# Designing a minibinder against a DUF2188 domain-containing protein

The target is a DUF2188 domain-containing protein from Microbacterium.

Target sequence: MRHPYEVTAFVERGWWLVHAVDVGAQVRVSTLAEVESAARELYARRLGMKLADVAVTIQVYRSTPAAVIRARWIGRVRR

Starting minibinder: SEAAREMEAAAQRALDRIRRAPPRDFARIVDEFFDAFERPYEAGGGSLEVFAIFWRYYQRIRRYIDRQ

Computed backbone of the complex, before any changes:
Amino acid sequence: MRHPYEVTAFVERGWWLVHAVDVGAQVRVSTLAEVESAARELYARRLGMKLADVAVTIQVYRSTPAAVIRARWIGRVRR
Amino acid sequence: SEAAREMEAAAQRALDRIRRAPPRDFARIVDEFFDAFERPYEAGGGSLEVFAIFWRYYQRIRRYIDRQ
């Protein structure tokens, strides 16, 4: 199994923030349906890979970026 | 942009604070860093430039905390 690259997608008003976690890159798309293809293209471009070779794992959130990232991280810090 | 400069200044302050703070203060400093991100990000309508700066400093702060 190829190593999947991490993607998080956050809903915004009228669009989606697609965050390619492993390369620290972002792109905006209009619909949820566009998230996977945009993420794979972003990784392919940043890593110099063929699109066909890019596998991603996508976490989709219907909350703001700050709310999601804070929740996943702050619990670890407080311990 | 002005929002990006504001974000970077706030993020650098957060990094400086975490480096000088005892571990018991880390959660508070991190929480305040997230608060400082939300305003310029939302004021810019979800600026990708502001998010990119936030993410870069978030990773630096996280790596620092993980080493403690």

Every structure and every effect on binding described here is predicted by computation, not measured.

## Helix 2 and the target's helical face

Trial 1 makes the substitution Glu38→Gly in the binder's helix 2. The glutamate packs against target Ala66 and forms a salt bridge with target Arg70. The change is predicted to be harmful, and the starting design remains the incumbent, the best design so far. The variant cannot be placed on the target with confidence. Glycine offers neither charge nor side-chain packing, and it probably also loosens the helix.

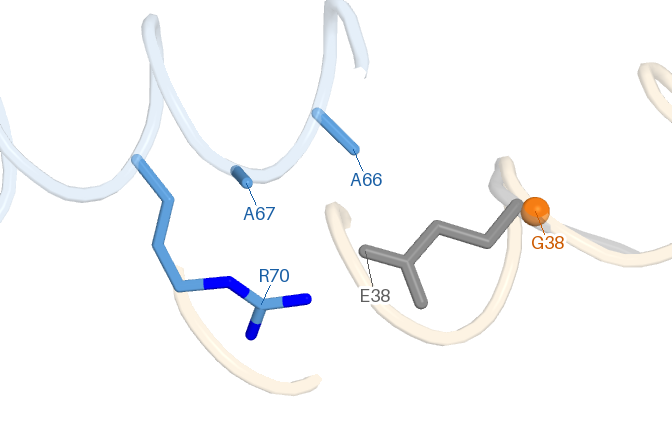
Glu38→Gly, laid onto the earlier design's pose near target Ala66 and Arg70, with the old side chain in gray, the new residue in orange and target residues in blue. In every panel, a dashed line is a polar contact in that particular model; the text follows the consensus of the predictions, so the two can differ.

Trial 2, Val30→Pro, replaces a binder residue that rests on target Trp73. The variant is predicted to bind worse than the incumbent, and no reliable binding mode emerges. Proline cannot donate a backbone hydrogen bond, so it may distort helix 2 just where it meets the tryptophan.

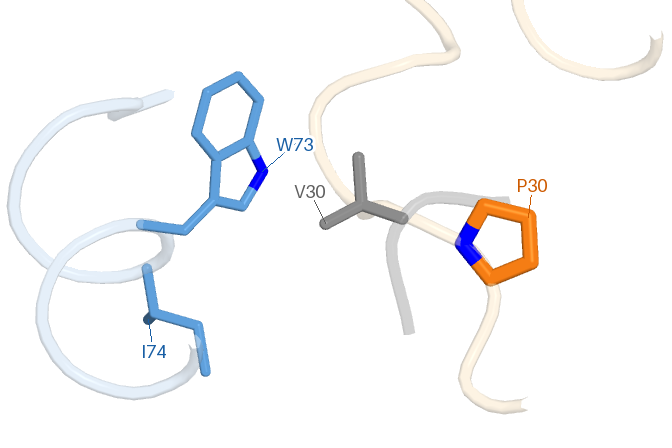
Val30→Pro beside target Trp73 and Ile74.

## The loop and the start of helix 3

Trial 3 combines Gly45→Met/Ala52→Leu. The binder's loop glycine only grazes target Trp15 and Arg28, and the helix 3 alanine has marginal contact with target Gln26. Predicted binding is reduced, and the arrangement of the complex becomes uncertain. Both positions may lack room for a larger residue, but the two effects cannot be separated.

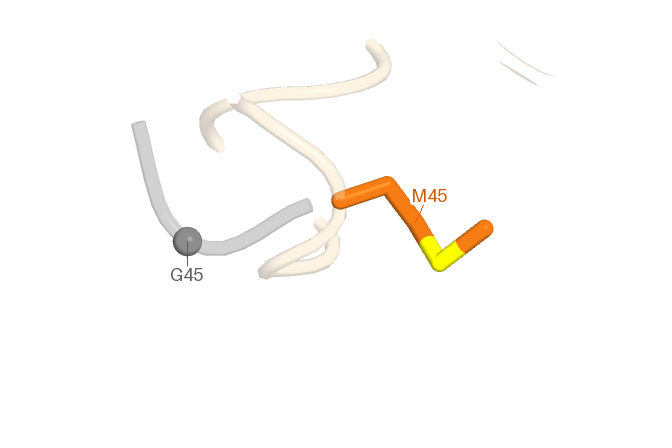
Gly45→Met laid onto the earlier design's pose, with no target residue close enough to be drawn.

In trial 4, Leu48→Tyr changes a helix 3 residue that lies against Leu17, Gln26 and Val27 on the target's strands. This is computed to be unfavorable, and the model finds no convincing pose. A rigid ring with a hydroxyl may fit poorly where a branched aliphatic side chain sits.

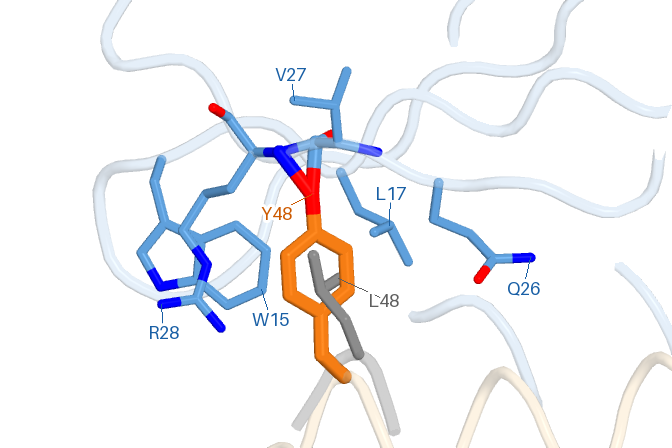
Leu48→Tyr among target Trp15, Leu17, Gln26, Val27 and Arg28.

Trial 5 is Phe51→Asn. This binder ring spans the target's strands and helix, touching Leu17, His19, Gln26, Pro65 and Ile69. The substitution is predicted to be harmful and leaves the binder's position unresolved. A small polar amide probably cannot replace so much nonpolar surface at the center of the interface.

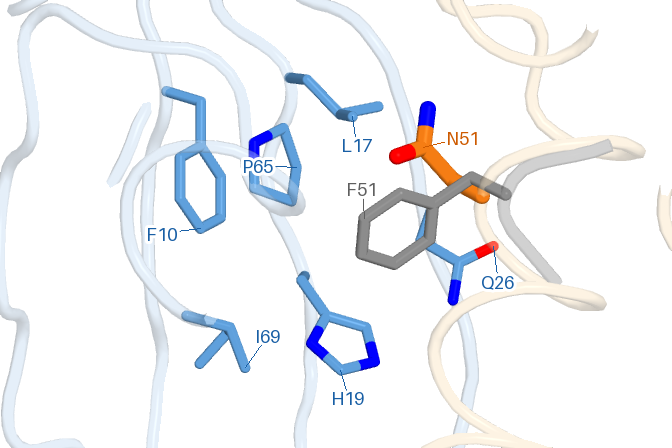
Phe51→Asn with target Phe10, Leu17, His19, Gln26, Pro65 and Ile69.

Trial 6 tests Leu48→Phe, again at the leucine that contacts target Leu17, Gln26 and Val27. The variant is predicted to bind worse, with no dependable pose. Since phenylalanine lacks tyrosine's hydroxyl and also loses to the incumbent, the size or shape of the ring is the likelier difficulty.

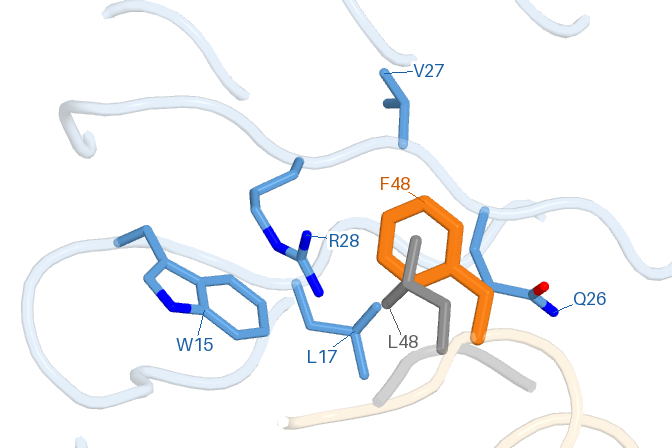
Leu48→Phe near target Leu17, Gln26, Val27 and Arg28.

## Along helix 2 and into the loop

Trial 7 pairs Asp31→Glu/Phe34→Trp. The binder's aspartate engages target Arg70 through a salt bridge and a hydrogen bond involving the backbone, while the phenylalanine packs on target Ile69, Arg70 and Trp73. The pair is computed to be unfavorable, and the complex is no longer modelled with confidence. Each substitution keeps the chemical class but adds size, so either could crowd this patch.

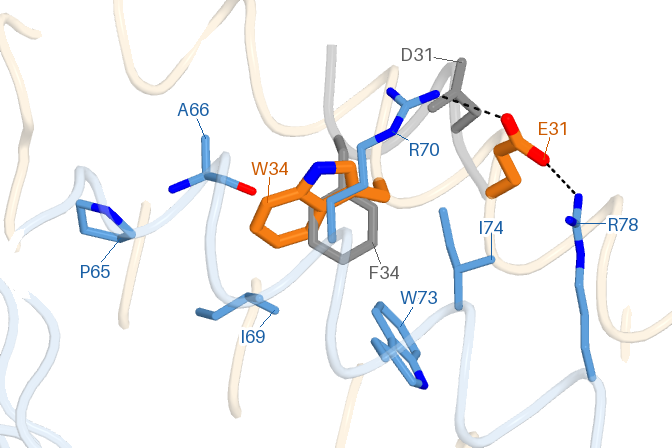
Asp31→Glu/Phe34→Trp with target Ala66, Ile69, Arg70 and Trp73.

Trial 8 introduces Ala27→Val, where the binder's alanine only just reaches target Ile74, Val77 and Arg78. Predicted binding is greatly improved, and this variant becomes the incumbent. The valine packs on target Val77, while binder Tyr58 loses its contact with target Trp73 and binder Ile65 loses its contact with Val77. The added methyl groups plausibly fill a gap beside a hydrophobic target residue, outweighing the packing given up elsewhere.

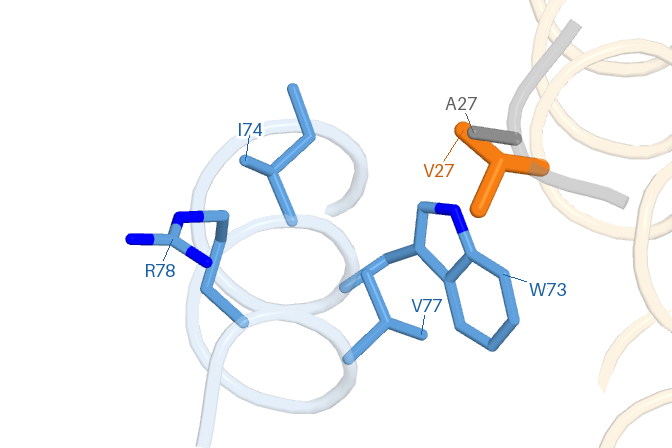
Ala27→Val facing target Trp73, Ile74, Val77 and Arg78.

Trial 9, Gly45→Pro, alters the binder's loop glycine, which brushes target Trp15 and Arg28. The variant is predicted to bind much worse than the incumbent. Proline makes only a glancing contact with Arg28, and binder Phe51 comes away from target Ile69. The loop may need backbone angles that favor glycine in order to position helix 3, which would also fit the earlier methionine variant.

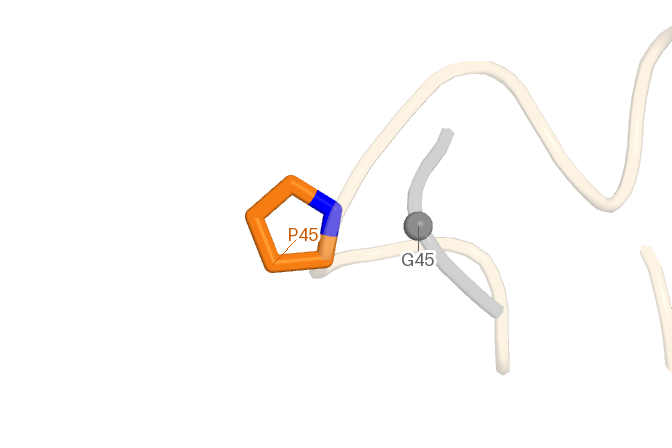
Gly45→Pro, with no target residue near enough to appear.

Trial 10 makes Glu38→Asp/Leu48→Arg. In the incumbent, the glutamate contacts target Ala66 and Arg70, and the leucine contacts target Leu17, Gln26 and Val27. Together the changes are predicted to be very harmful, and no trustworthy pose remains. Aspartate may be too short to reach Arg70, and arginine brings a charge to a largely nonpolar contact near target Arg28. Either or both could be responsible.

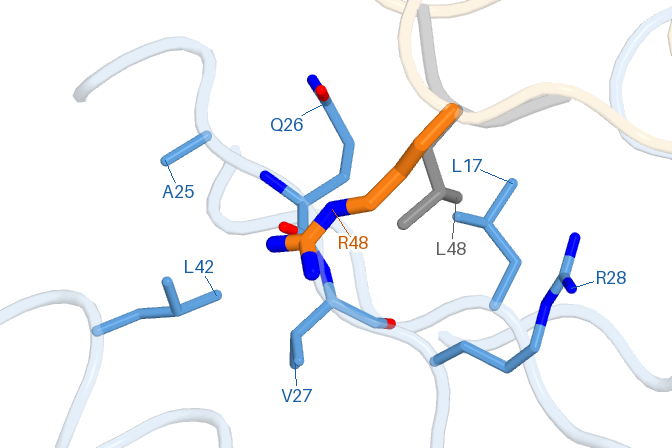
Leu48→Arg laid onto the earlier design's pose, near target Leu17, Gln26, Val27 and Arg28.

## Helices 2 and 3 around target Ile69, Arg70 and Trp73

Trial 11 is Arg62→Leu in the binder's helix 3. The arginine packs against target Trp73 and Arg76, placing its positive charge close to that of Arg76. The substitution is predicted to be helpful and is carried forward in a new incumbent. Leucine keeps both packing contacts, and binder Tyr41 gains one with target Leu17. The likely benefit is that the repulsion disappears while the nonpolar contact stays.

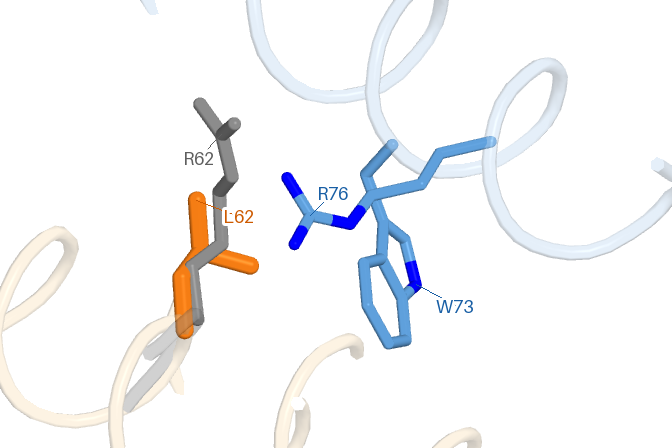
Arg62→Leu against target Trp73 and Arg76.

Trial 12 makes Asp31→Leu, replacing the binder aspartate that is hydrogen-bonded and salt-bridged to target Arg70. This is computed to be strongly unfavorable. The leucine packs on target Trp73 instead, while binder Phe51 loses target Ile69 and binder Leu62 loses target Arg76. A new hydrophobic contact apparently cannot make up for the polar link to Arg70, which may help align the whole binder.

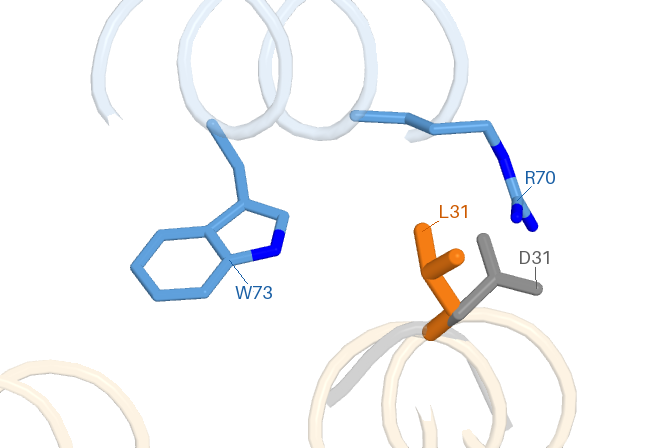
Asp31→Leu with target Arg70 and Trp73.

In trial 13, Phe51→Gln replaces the ring that, in this incumbent, touches target Phe10, Leu17, His19, Gln26, Pro65 and Ile69. Predicted binding is sharply reduced, and the binder has no well-defined placement. Glutamine is longer than asparagine but still polar, so both results suggest that this site needs a large nonpolar side chain.

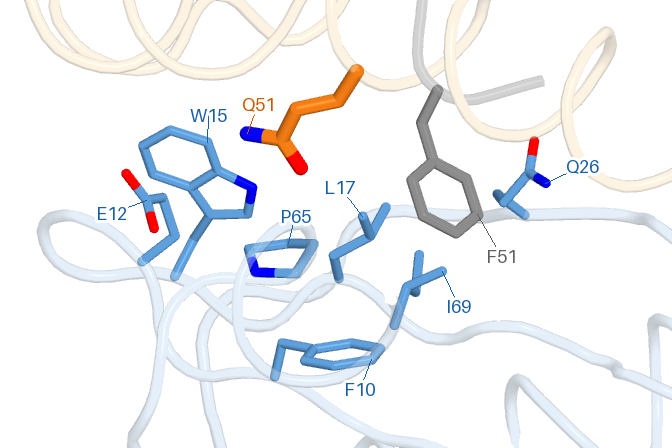
Phe51→Gln surrounded by target Phe10, Leu17, Gln26, Pro65 and Ile69.

Trial 14 joins Val27→Pro/Asp31→Asn. The binder's valine here packs on target Trp73 and Val77, and the aspartate pairs with target Arg70. The variant is predicted to bind worse. Proline makes only faint contact with Trp73, and asparagine merely skims Arg70 and Trp73. Hydrophobic packing and a salt bridge vanish together, so the loss cannot be assigned to one substitution.

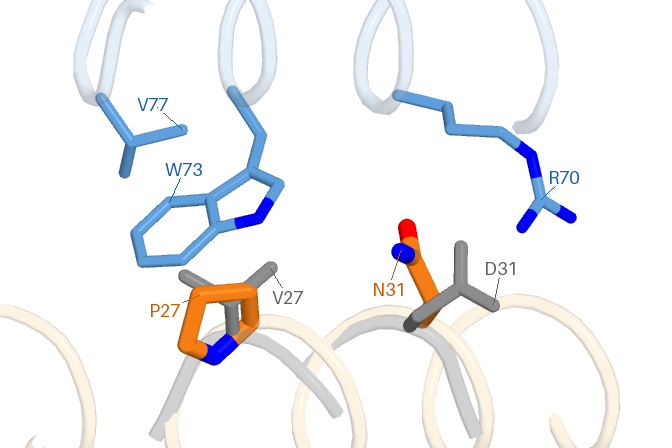
Val27→Pro/Asp31→Asn with target Arg70, Trp73 and Val77.

## The binder's framework and the middle of the interface

Trial 15 makes Ala14→Val/Pro40→Leu, in the binder's helices 1 and 2 respectively. Neither original residue has a consistent contact with the target. The pair is computed to be strongly favorable, and both substitutions enter the incumbent. The new residues make no lasting target contact either, and binder Tyr41 loses its packing on target Leu17, so the contacts do not explain the gain. Removing a proline may regularize helix 2, and valine may improve packing within the binder, but neither is tested alone.

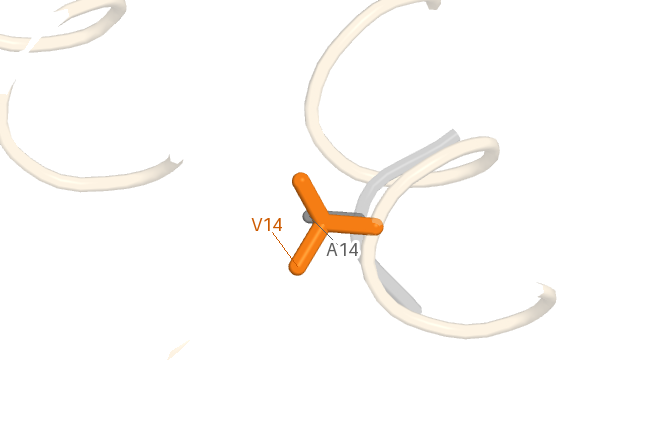
Ala14→Val, with no target residue close enough to be shown.

Trial 16 combines Asp31→Gly/Phe34→Asp, at the binder aspartate that holds target Arg70 and the ring that lies on target Ile69, Arg70 and Trp73. The variant is predicted to bind far worse, and its pose is undetermined. An acid is still available near Arg70, but it now occupies a hydrophobic site, and glycine may weaken the helix. Their separate contributions are unknown.

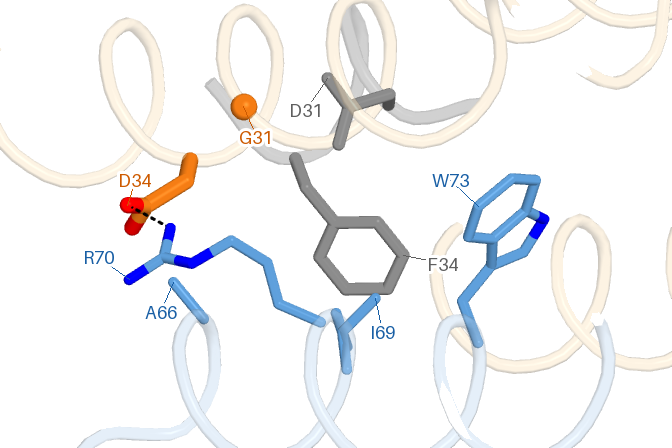
Asp31→Gly/Phe34→Asp near target Ala66, Ile69, Arg70 and Trp73.

Trial 17 changes that ring alone with Phe34→Leu, again facing target Ile69, Arg70 and Trp73. Predicted binding is reduced. Leucine retains Arg70 and Trp73 but misses Ile69. Binder Val27 gains packing on Trp73, and binder Asp31 gains a hydrogen bond to Trp73 while losing its backbone hydrogen bond with Arg70. The smaller side chain probably underfills the site and lets helix 2 shift.

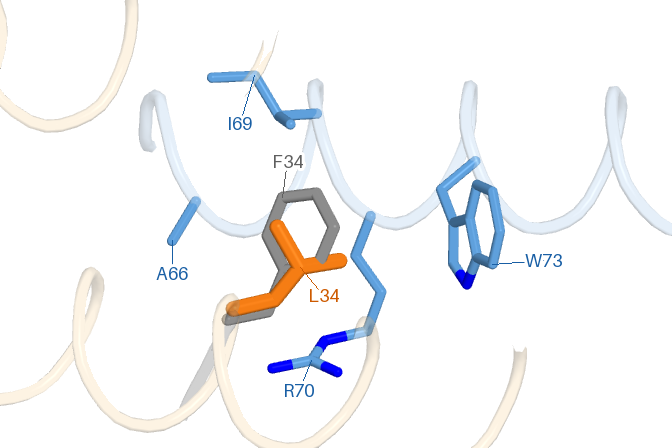
Phe34→Leu with target Ala66, Ile69, Arg70 and Trp73.

Trial 18, Leu48→His, revisits the binder leucine lying on target Leu17, Gln26 and Val27. It is predicted to be very harmful, and the model cannot settle on a complex. Histidine is both flat and polar. Taken with the other replacements here, it suggests a site suited to leucine's compact aliphatic shape.

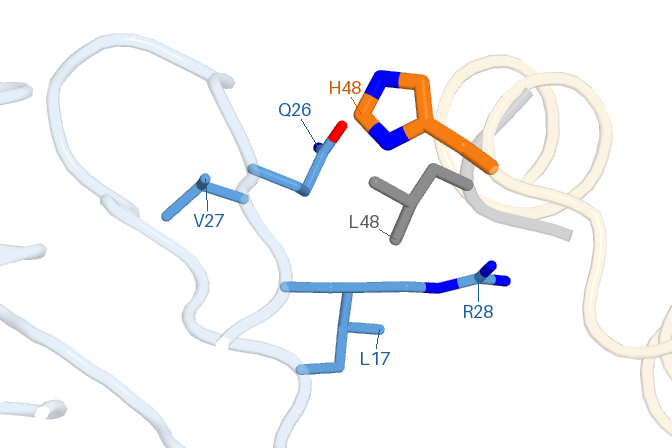
Leu48→His beside target Leu17, Gln26, Val27 and Arg28.

Trial 19 is Glu38→Phe, at the binder glutamate that packs on target Ala66 and bridges to target Arg70. The change is computed to be strongly unfavorable. The ring finds no stable contact with the target, and binder Asp31 loses its backbone hydrogen bond with Arg70. As with glycine, the missing salt bridge is a likely cause, and added bulk does not compensate.

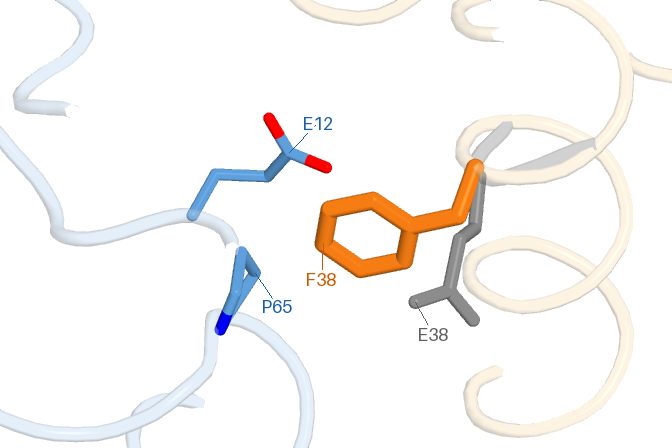
Glu38→Phe, with the old binder laid onto the new pose and target Glu12 and Pro65 drawn.

## The interface as a whole

The best design overall is the incumbent from trial 15, carrying Ala14→Val/Ala27→Val/Pro40→Leu/Arg62→Leu. It is predicted to bind far better than the starting design, and its interface is modelled with confidence.

Final sequence: SEAAREMEAAAQRVLDRIRRAPPRDFVRIVDEFFDAFERLYEAGGGSLEVFAIFWRYYQRILRYIDRQ

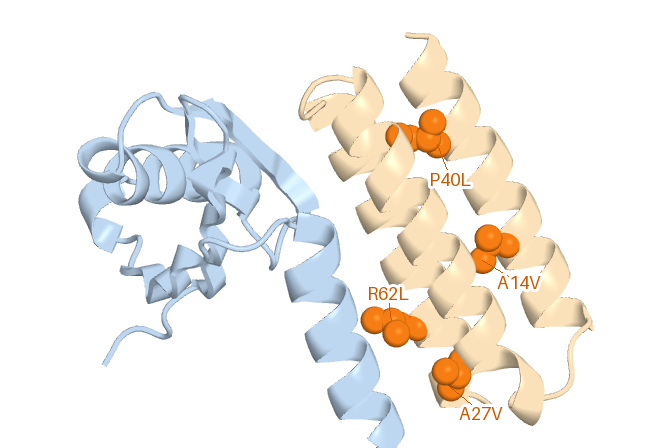
The whole final complex, with the target in pale blue, the binder in pale orange and the side chains that differ from the start as orange spheres.

Along the target's helix, the predictions favor hydrophobic packing beside a cluster of acids. Binder Val27 meets target Val77, binder Val30 and Leu62 rest on target Trp73, and binder Phe34 covers target Ile69, Arg70 and Trp73 better than leucine does. Binder Asp31, Asp35 and Glu38 form salt bridges with Arg70, and every variant that alters Asp31 or Glu38 is predicted to bind worse. Near target Arg76, neutral leucine is favored over arginine at binder position 62, and binder Asp66 supplies an opposite charge.

Toward the target's strands, the predictions favor an aliphatic leucine at binder position 48, a large nonpolar ring at 51 and glycine at 45. Binder Tyr41 hydrogen-bonds to target Glu12, binder Gly46 makes a backbone hydrogen bond with target Arg28, and binder Phe54, Trp55 and Tyr58 cover target Ile69, although none of these positions is varied.

The predictions disfavor rings or a positive charge at binder position 48, polar residues at 51, proline at 30 or 45, and removal of the acids at 31 and 38. They also favor attention to the binder's own framework, since the combination of Val14 and Leu40 greatly improves predicted binding without any steady contact with the target.